# Substitutions in a minibinder against a RES domain-containing protein

Target, a RES domain-containing protein from unclassified Acidobacteriota: MGHRPGCATSGCRADSHPIWRLQLVLVWRLSAKQYWKFDGAGAKAVGGRWNSPGYAVVYTSASASLATLEFLAHVTRMRRVRDLVLTSAELPDDMRIERIGFSDLPAGWREFPSPEYLQKIGDEWITRRASAVLAVPSAVIPQENNYLLNPNHPDFKRVRPNRPVPFPLDPRLT

Starting binder: QTSPAVKQEIQEKFYGFLNGNLSYEEVKKAWEEVKKNNPIDEEDVKYYDDALEIFKIDEEKEKKEQ

All structures and binding effects described here were computed, and none was measured.

## The two ends of helix 1

L18F was predicted to destabilize the complex. Late in binder helix 1, Leu18 had rested against target Tyr35 and Gly42. The variant could not be placed reliably, so poor accommodation of the larger ring was only an inference. The starting binder remained the working design.

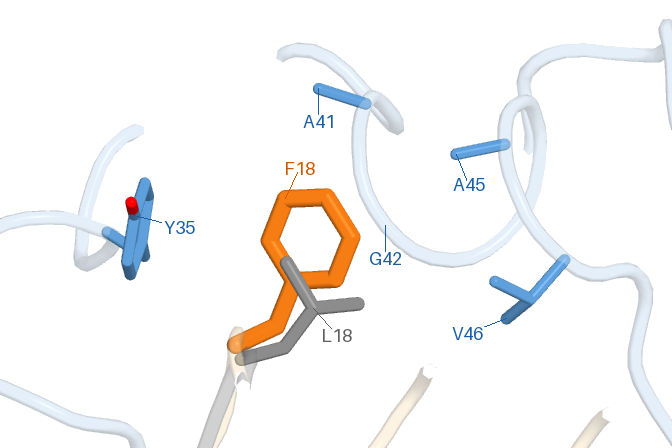
L18F near target Tyr35 and Gly42, with the old side chain gray, the new one orange and target residues blue. Here and below, any dashes link polar atoms that lie close in one sampled model; a bond that most other predictions lack is treated as absent in the text.

Q8H together with L18F also gave a poorer predicted binder. His8 kept the contact of Gln8 with target Pro113 and added Phe112, while Phe18 reached target Ala41 and Ala45 as well as Tyr35 and Gly42. Binder Gln11, Tyr47 and Asp58 each lost some packing, although the first two gained hydrogen bonds. The bulkier residues may have shifted the fit elsewhere.

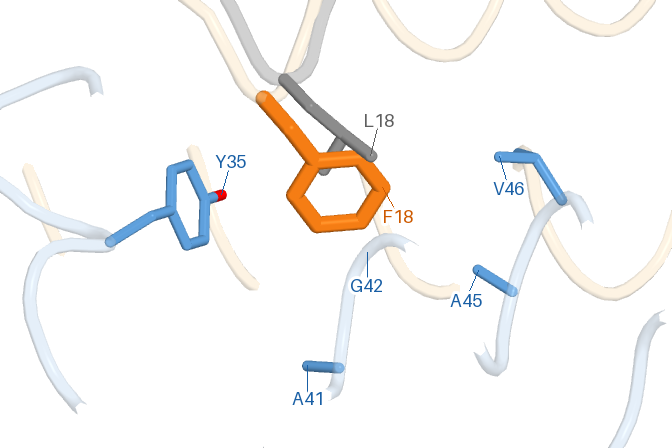
L18F among target Tyr35, Ala41, Gly42 and Ala45.

P4Q with A51T was predicted to stabilize the complex, and became the working design. Early in helix 1, Pro4 had only grazed target Pro113, whereas the longer, polar Gln4 lay against target Glu116. Position 51 in helix 3 stayed at the fringe of target Ala45, and binder Leu18 picked up target Val46. The contacts pointed toward Gln4, but neither substitution was tried alone.

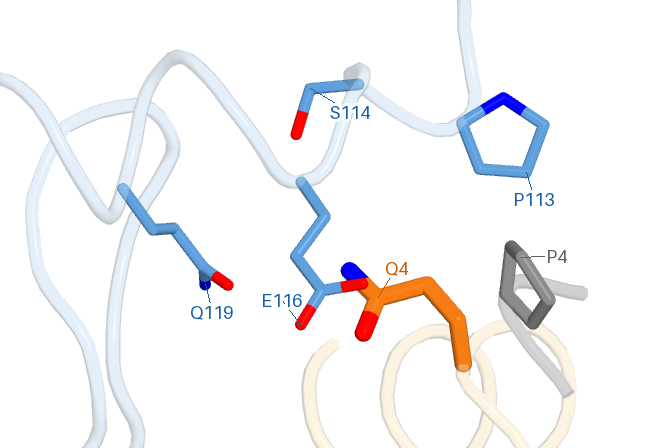
P4Q beside target Pro113, Ser114, Glu116 and Gln119.

## The turn around binder Gly20, and helix 3

Combining G20Y and Y47W was predicted to diminish binding sharply. Gly20, in the loop after helix 1, had lightly touched target Ala32 and Arg80. Tyr47 in helix 3 had met target Pro53 and hydrogen-bonded to the backbone of Lys44 and Ala45. No dependable structure emerged to show which change mattered.

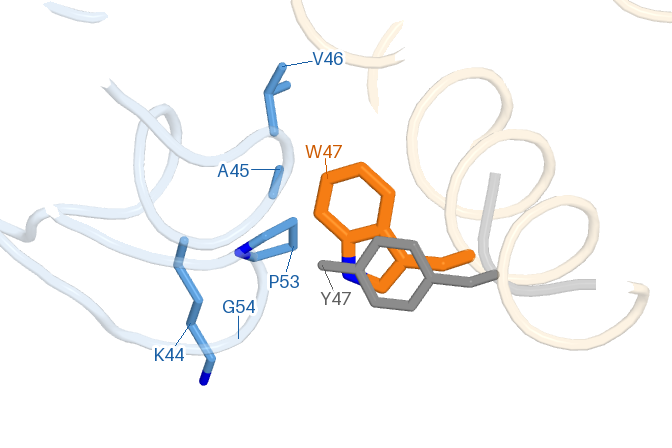
Y47W, overlaid on the earlier design's pose, near target Lys44, Ala45 and Pro53.

G20F alone made a far poorer predicted binder, again with no trustworthy placement. Since Gly20 had made so little contact, its value probably lay in its small size or in the backbone angles that glycine permits in a turn. The same reasoning could apply to tyrosine here.

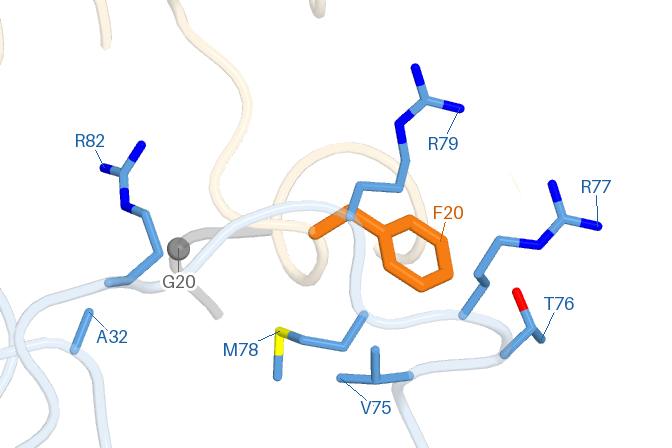
G20F, overlaid on the earlier design's pose, near target Ala32, Arg79 and Arg82.

The pair F17I and N19Y was predicted to destabilize the complex severely. At the end of helix 1, Phe17 had leaned on target Tyr35, and Asn19 on target Phe71 and Val75. The variant's position was uncertain, leaving the loss of an aromatic contact and crowding by tyrosine as possible causes.

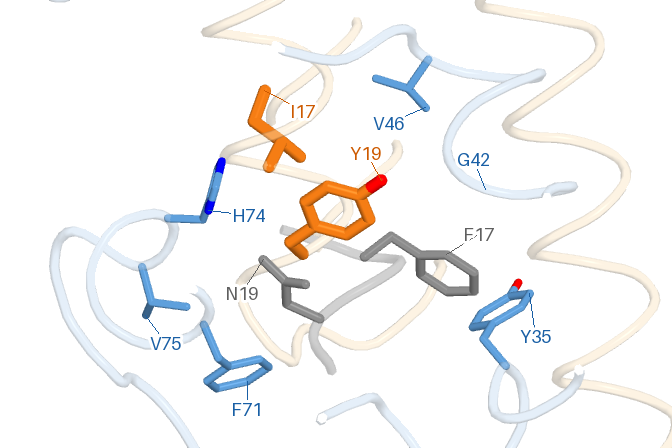
N19Y and F17I, overlaid on the earlier design's pose, with target Tyr35, Phe71 and Val75.

With L18F and G20K, predicted binding diminished greatly. Binder Leu18 had touched target Tyr35, Gly42 and Val46, but the new contacts could not be resolved. Besides repeating an unfavorable substitution, the variant put a long, positive side chain near the target's arginines, perhaps adding repulsion to crowding.

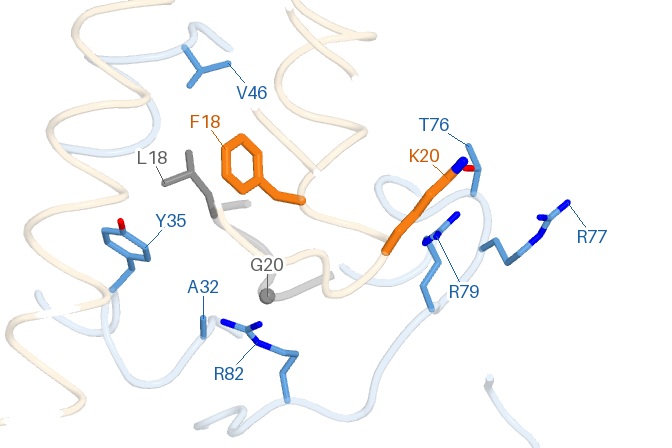
L18F and G20K, overlaid on the earlier design's pose, with target Tyr35, Arg77, Arg79 and Arg82.

Y48D produced a much poorer predicted binder. Tyr48 in helix 3 had only brushed target Pro53 in the working design, and the variant had no reliable placement, so the contacts did not explain the size of the loss. The ring may have supported the binder's own fold.

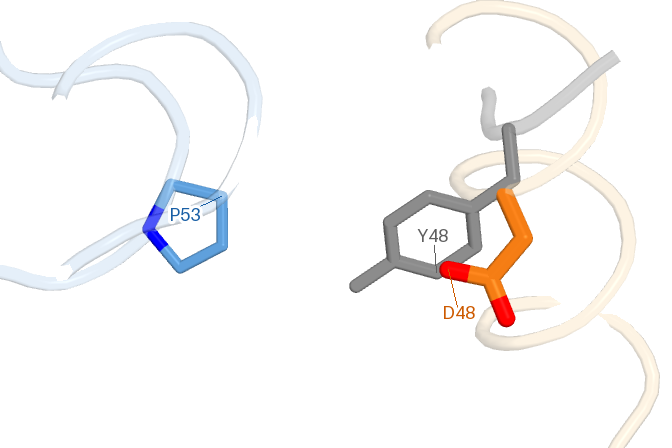
Y48D next to target Pro53.

## The face of helix 1

Y15M with N21Q was predicted to diminish binding. Met15 still touched target Val46 but lost the packing and backbone hydrogen bond that Tyr15 had made with target Gly47. In the binder loop, Gln21 met target Val75 but gave up the hydrogen bonds of Asn21 to target Arg77, Arg79 and Arg80. Binder Glu26 also lost its salt bridge to target Arg79. Lost polar contacts at either site could have been responsible.

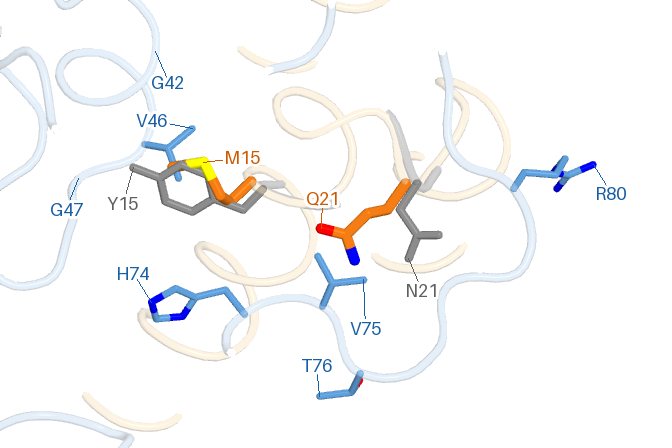
N21Q and Y15M with target Val46, Gly47, Val75 and Arg80.

L18W was predicted to destabilize the complex strongly. Trp18 kept target Tyr35 and Gly42 and exchanged Val46 for Ala45. Nearby, binder Asn19 lost target Val75, and binder Asn21 lost hydrogen bonds to target Arg79 and Arg80. Taken with L18F, this suggested a site sized for leucine, where an aromatic ring disturbed other contacts.

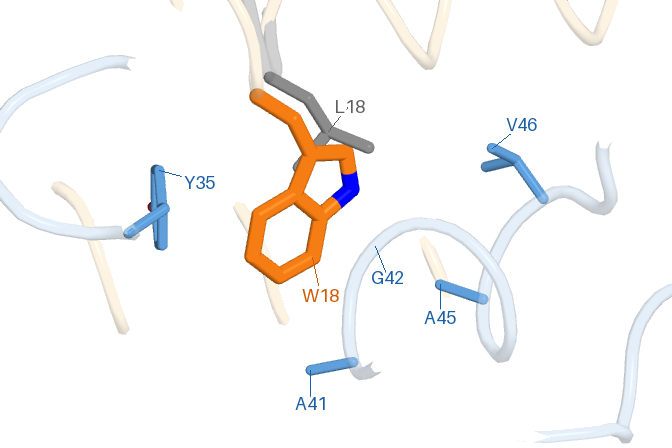
L18W among target Tyr35, Gly42, Ala45 and Val46.

Q8N left predicted binding essentially unchanged and was not kept. Like Gln8, Asn8 lay against target Pro113 and hydrogen-bonded to Ser114, now through that residue's backbone. The shorter amide apparently did much the same job.

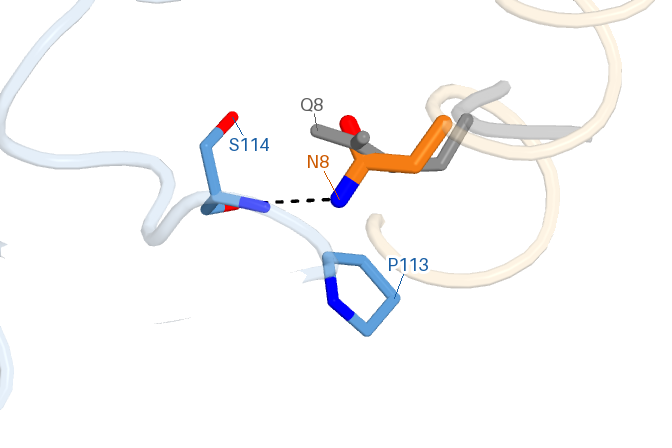
Q8N beside target Pro113 and Ser114.

Y15W was predicted to boost binding and joined the working design. Trp15 preserved the tyrosine's contact with target Val46 and its hydrogen bond to the Gly47 backbone, while extending over Gly42 and Ala43. Those small target residues plausibly left room for a broad indole that, unlike methionine, could still donate a hydrogen bond. Binder Gln11 also gained packing and a hydrogen bond at target Gly48.

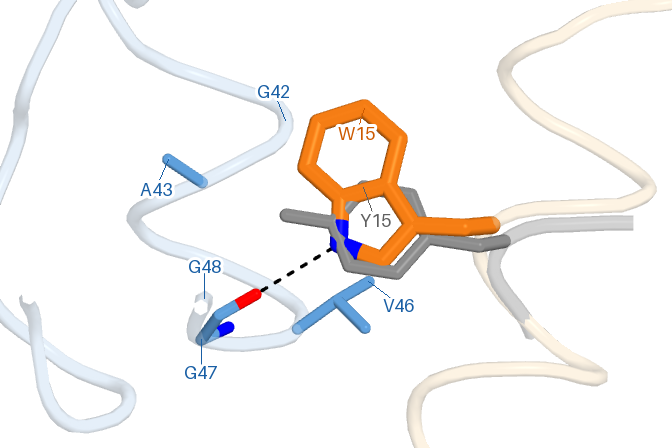
Y15W with target Gly42, Ala43, Val46 and Gly47.

Q11M plus F17M yielded a far poorer predicted binder. Gln11 had run along target Val46, Gly47 and Gly48, bonding to the backbone of the last, and Phe17 had met target Tyr35. The methionines removed an amide and an aromatic ring, but without a credible model of the complex, neither loss could be singled out.

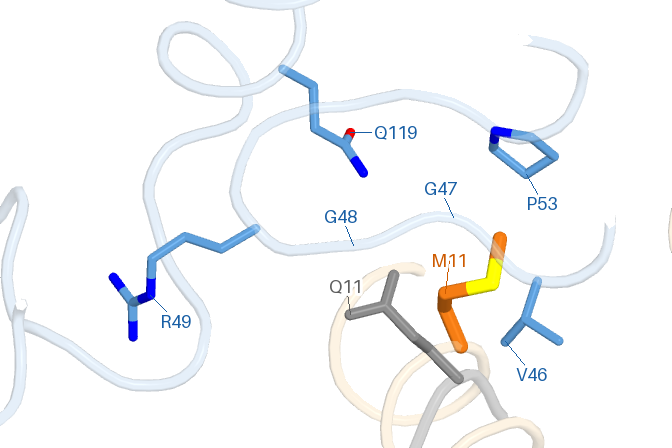
Q11M, overlaid on the earlier design's pose, near target Val46, Gly47 and Gly48.

## The binder loop with helices 1 and 3

Together, N21F and D58N were predicted to diminish binding markedly. Phe21 kept the contacts of Asn21 with target Val75 and Met78 and added Phe71 and Val81. In helix 3, however, Asn58 made no lasting contact, whereas Asp58 had hydrogen-bonded to target Gln34 and Tyr35. Losing that anchor may have outweighed the extra hydrophobic packing, though the two effects were not separated.

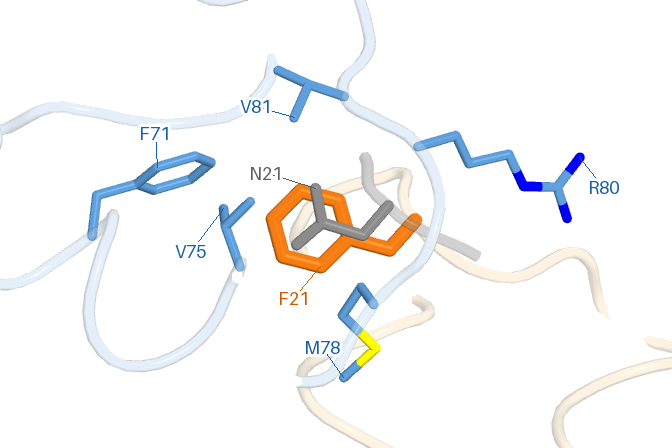
N21F among target Phe71, Val75, Met78 and Val81.

The variant carrying Q11F and E62L was a much poorer predicted binder. Phe11 stayed on target Gly47 and Gly48 but lost Val46 and the hydrogen bond to Gly48. Leu62 in helix 3 made fuller contact with target Gln34 than Glu62 had. Binder Gln4 and Gln8 lost their hydrogen bonds to target Ser114, suggesting that the start of helix 1 had been unseated.

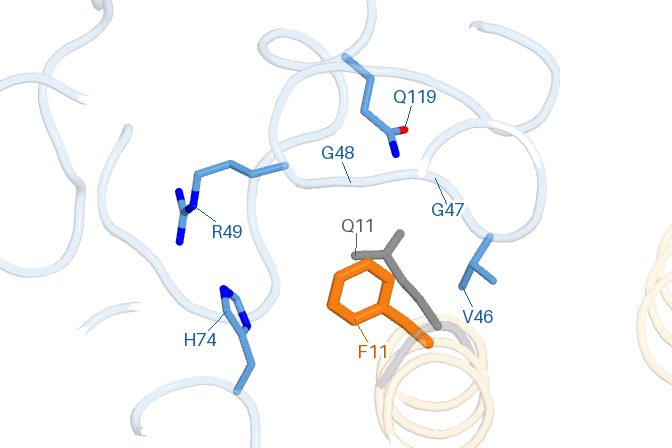
Q11F near target Val46, Gly47 and Gly48.

Q11M paired with F17E was predicted to destabilize the complex greatly. Met11 retained the glutamine's packing but not its hydrogen bond to target Gly48. Glu17 kept the contact of Phe17 with target Tyr35, adding a hydrogen bond there and a salt bridge to target Arg82, while binder Asp58 lost its bond to target Gln34. These contacts did not readily explain so large a loss, although partly burying a charge could have been costly.

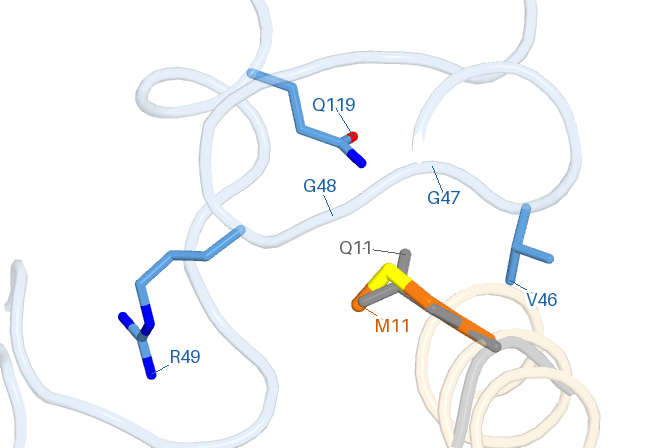
Q11M alongside target Val46, Gly47 and Gly48.

L22M with Y47N gave a better predicted binder, and both were carried forward. In the loop, Leu22 had made no persistent contact, whereas Met22 formed a backbone hydrogen bond with target Arg82. The smaller Asn47 kept the tyrosine's bond to the target Ala45 backbone but shed its packing and its bond to Lys44. Farther away, binder Gln4 gained target Pro113 and Gln119, and binder Ala5 gained target Phe112, as binder Gln8 and Gln11 each lost a hydrogen bond. The binder may have settled differently, and neither substitution could be credited alone.

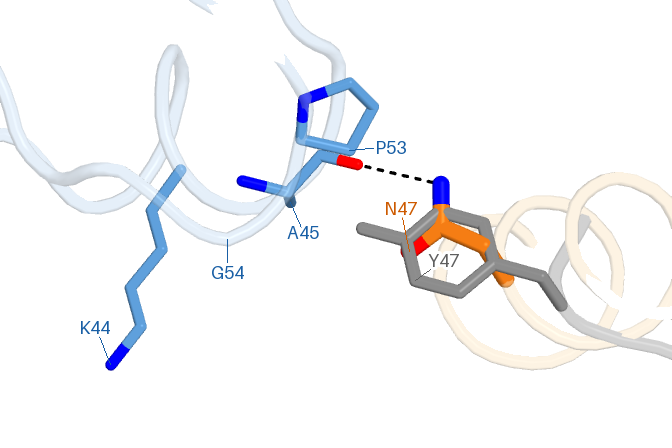
Y47N near target Lys44, Ala45 and Pro53.

## The whole interface

The best design carried P4Q, Y15W, L22M, Y47N and A51T. It was a far better predicted binder than the starting design, with a confidently modelled interface.

Final binder: QTSQAVKQEIQEKFWGFLNGNMSYEEVKKAWEEVKKNNPIDEEDVKNYDDTLEIFKIDEEKEKKEQ

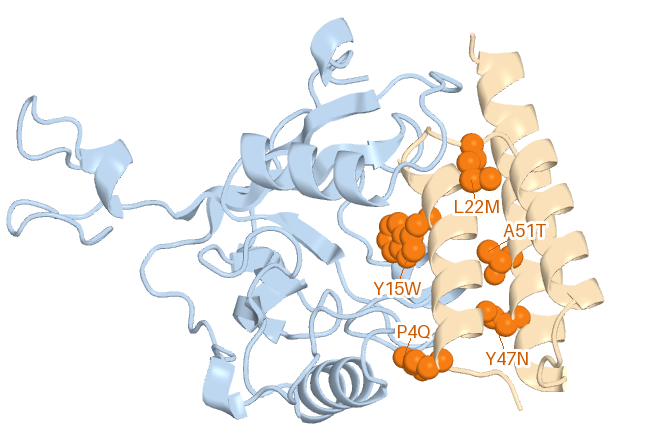
The final complex, with the target pale blue, the binder pale orange and the side chains that differ from the start as orange spheres.

The predictions favored a helix laid across the target's Gly42 to Gly48 stretch. At binder position 15 they preferred tryptophan, a broad ring with a hydrogen-bond donor and the only gain traced to a single substitution. Leucine suited position 18 better than either aromatic tried. Gln11 on this stretch and Phe17 against target Tyr35 appeared worth keeping, although both were changed only in pairs.

Around that center, the favored design relied largely on polar side chains. Binder amides at positions 4 and 8 bonded to target Ser114, binder Asn47 to target Ala45, and binder Asp58 to target Tyr35. Binder Glu26 and Glu62 paired with target arginines, while the backbone of binder Gly20 and Met22 engaged target Arg82.

The predictions disfavored bulky replacements for binder Gly20, aromatic rings at 18 and aspartate in place of Tyr48. Paired variants also argued, less directly, for keeping the small amides Asn19 and Asn21. Added packing was generally not enough when established hydrogen bonds were lost without replacement.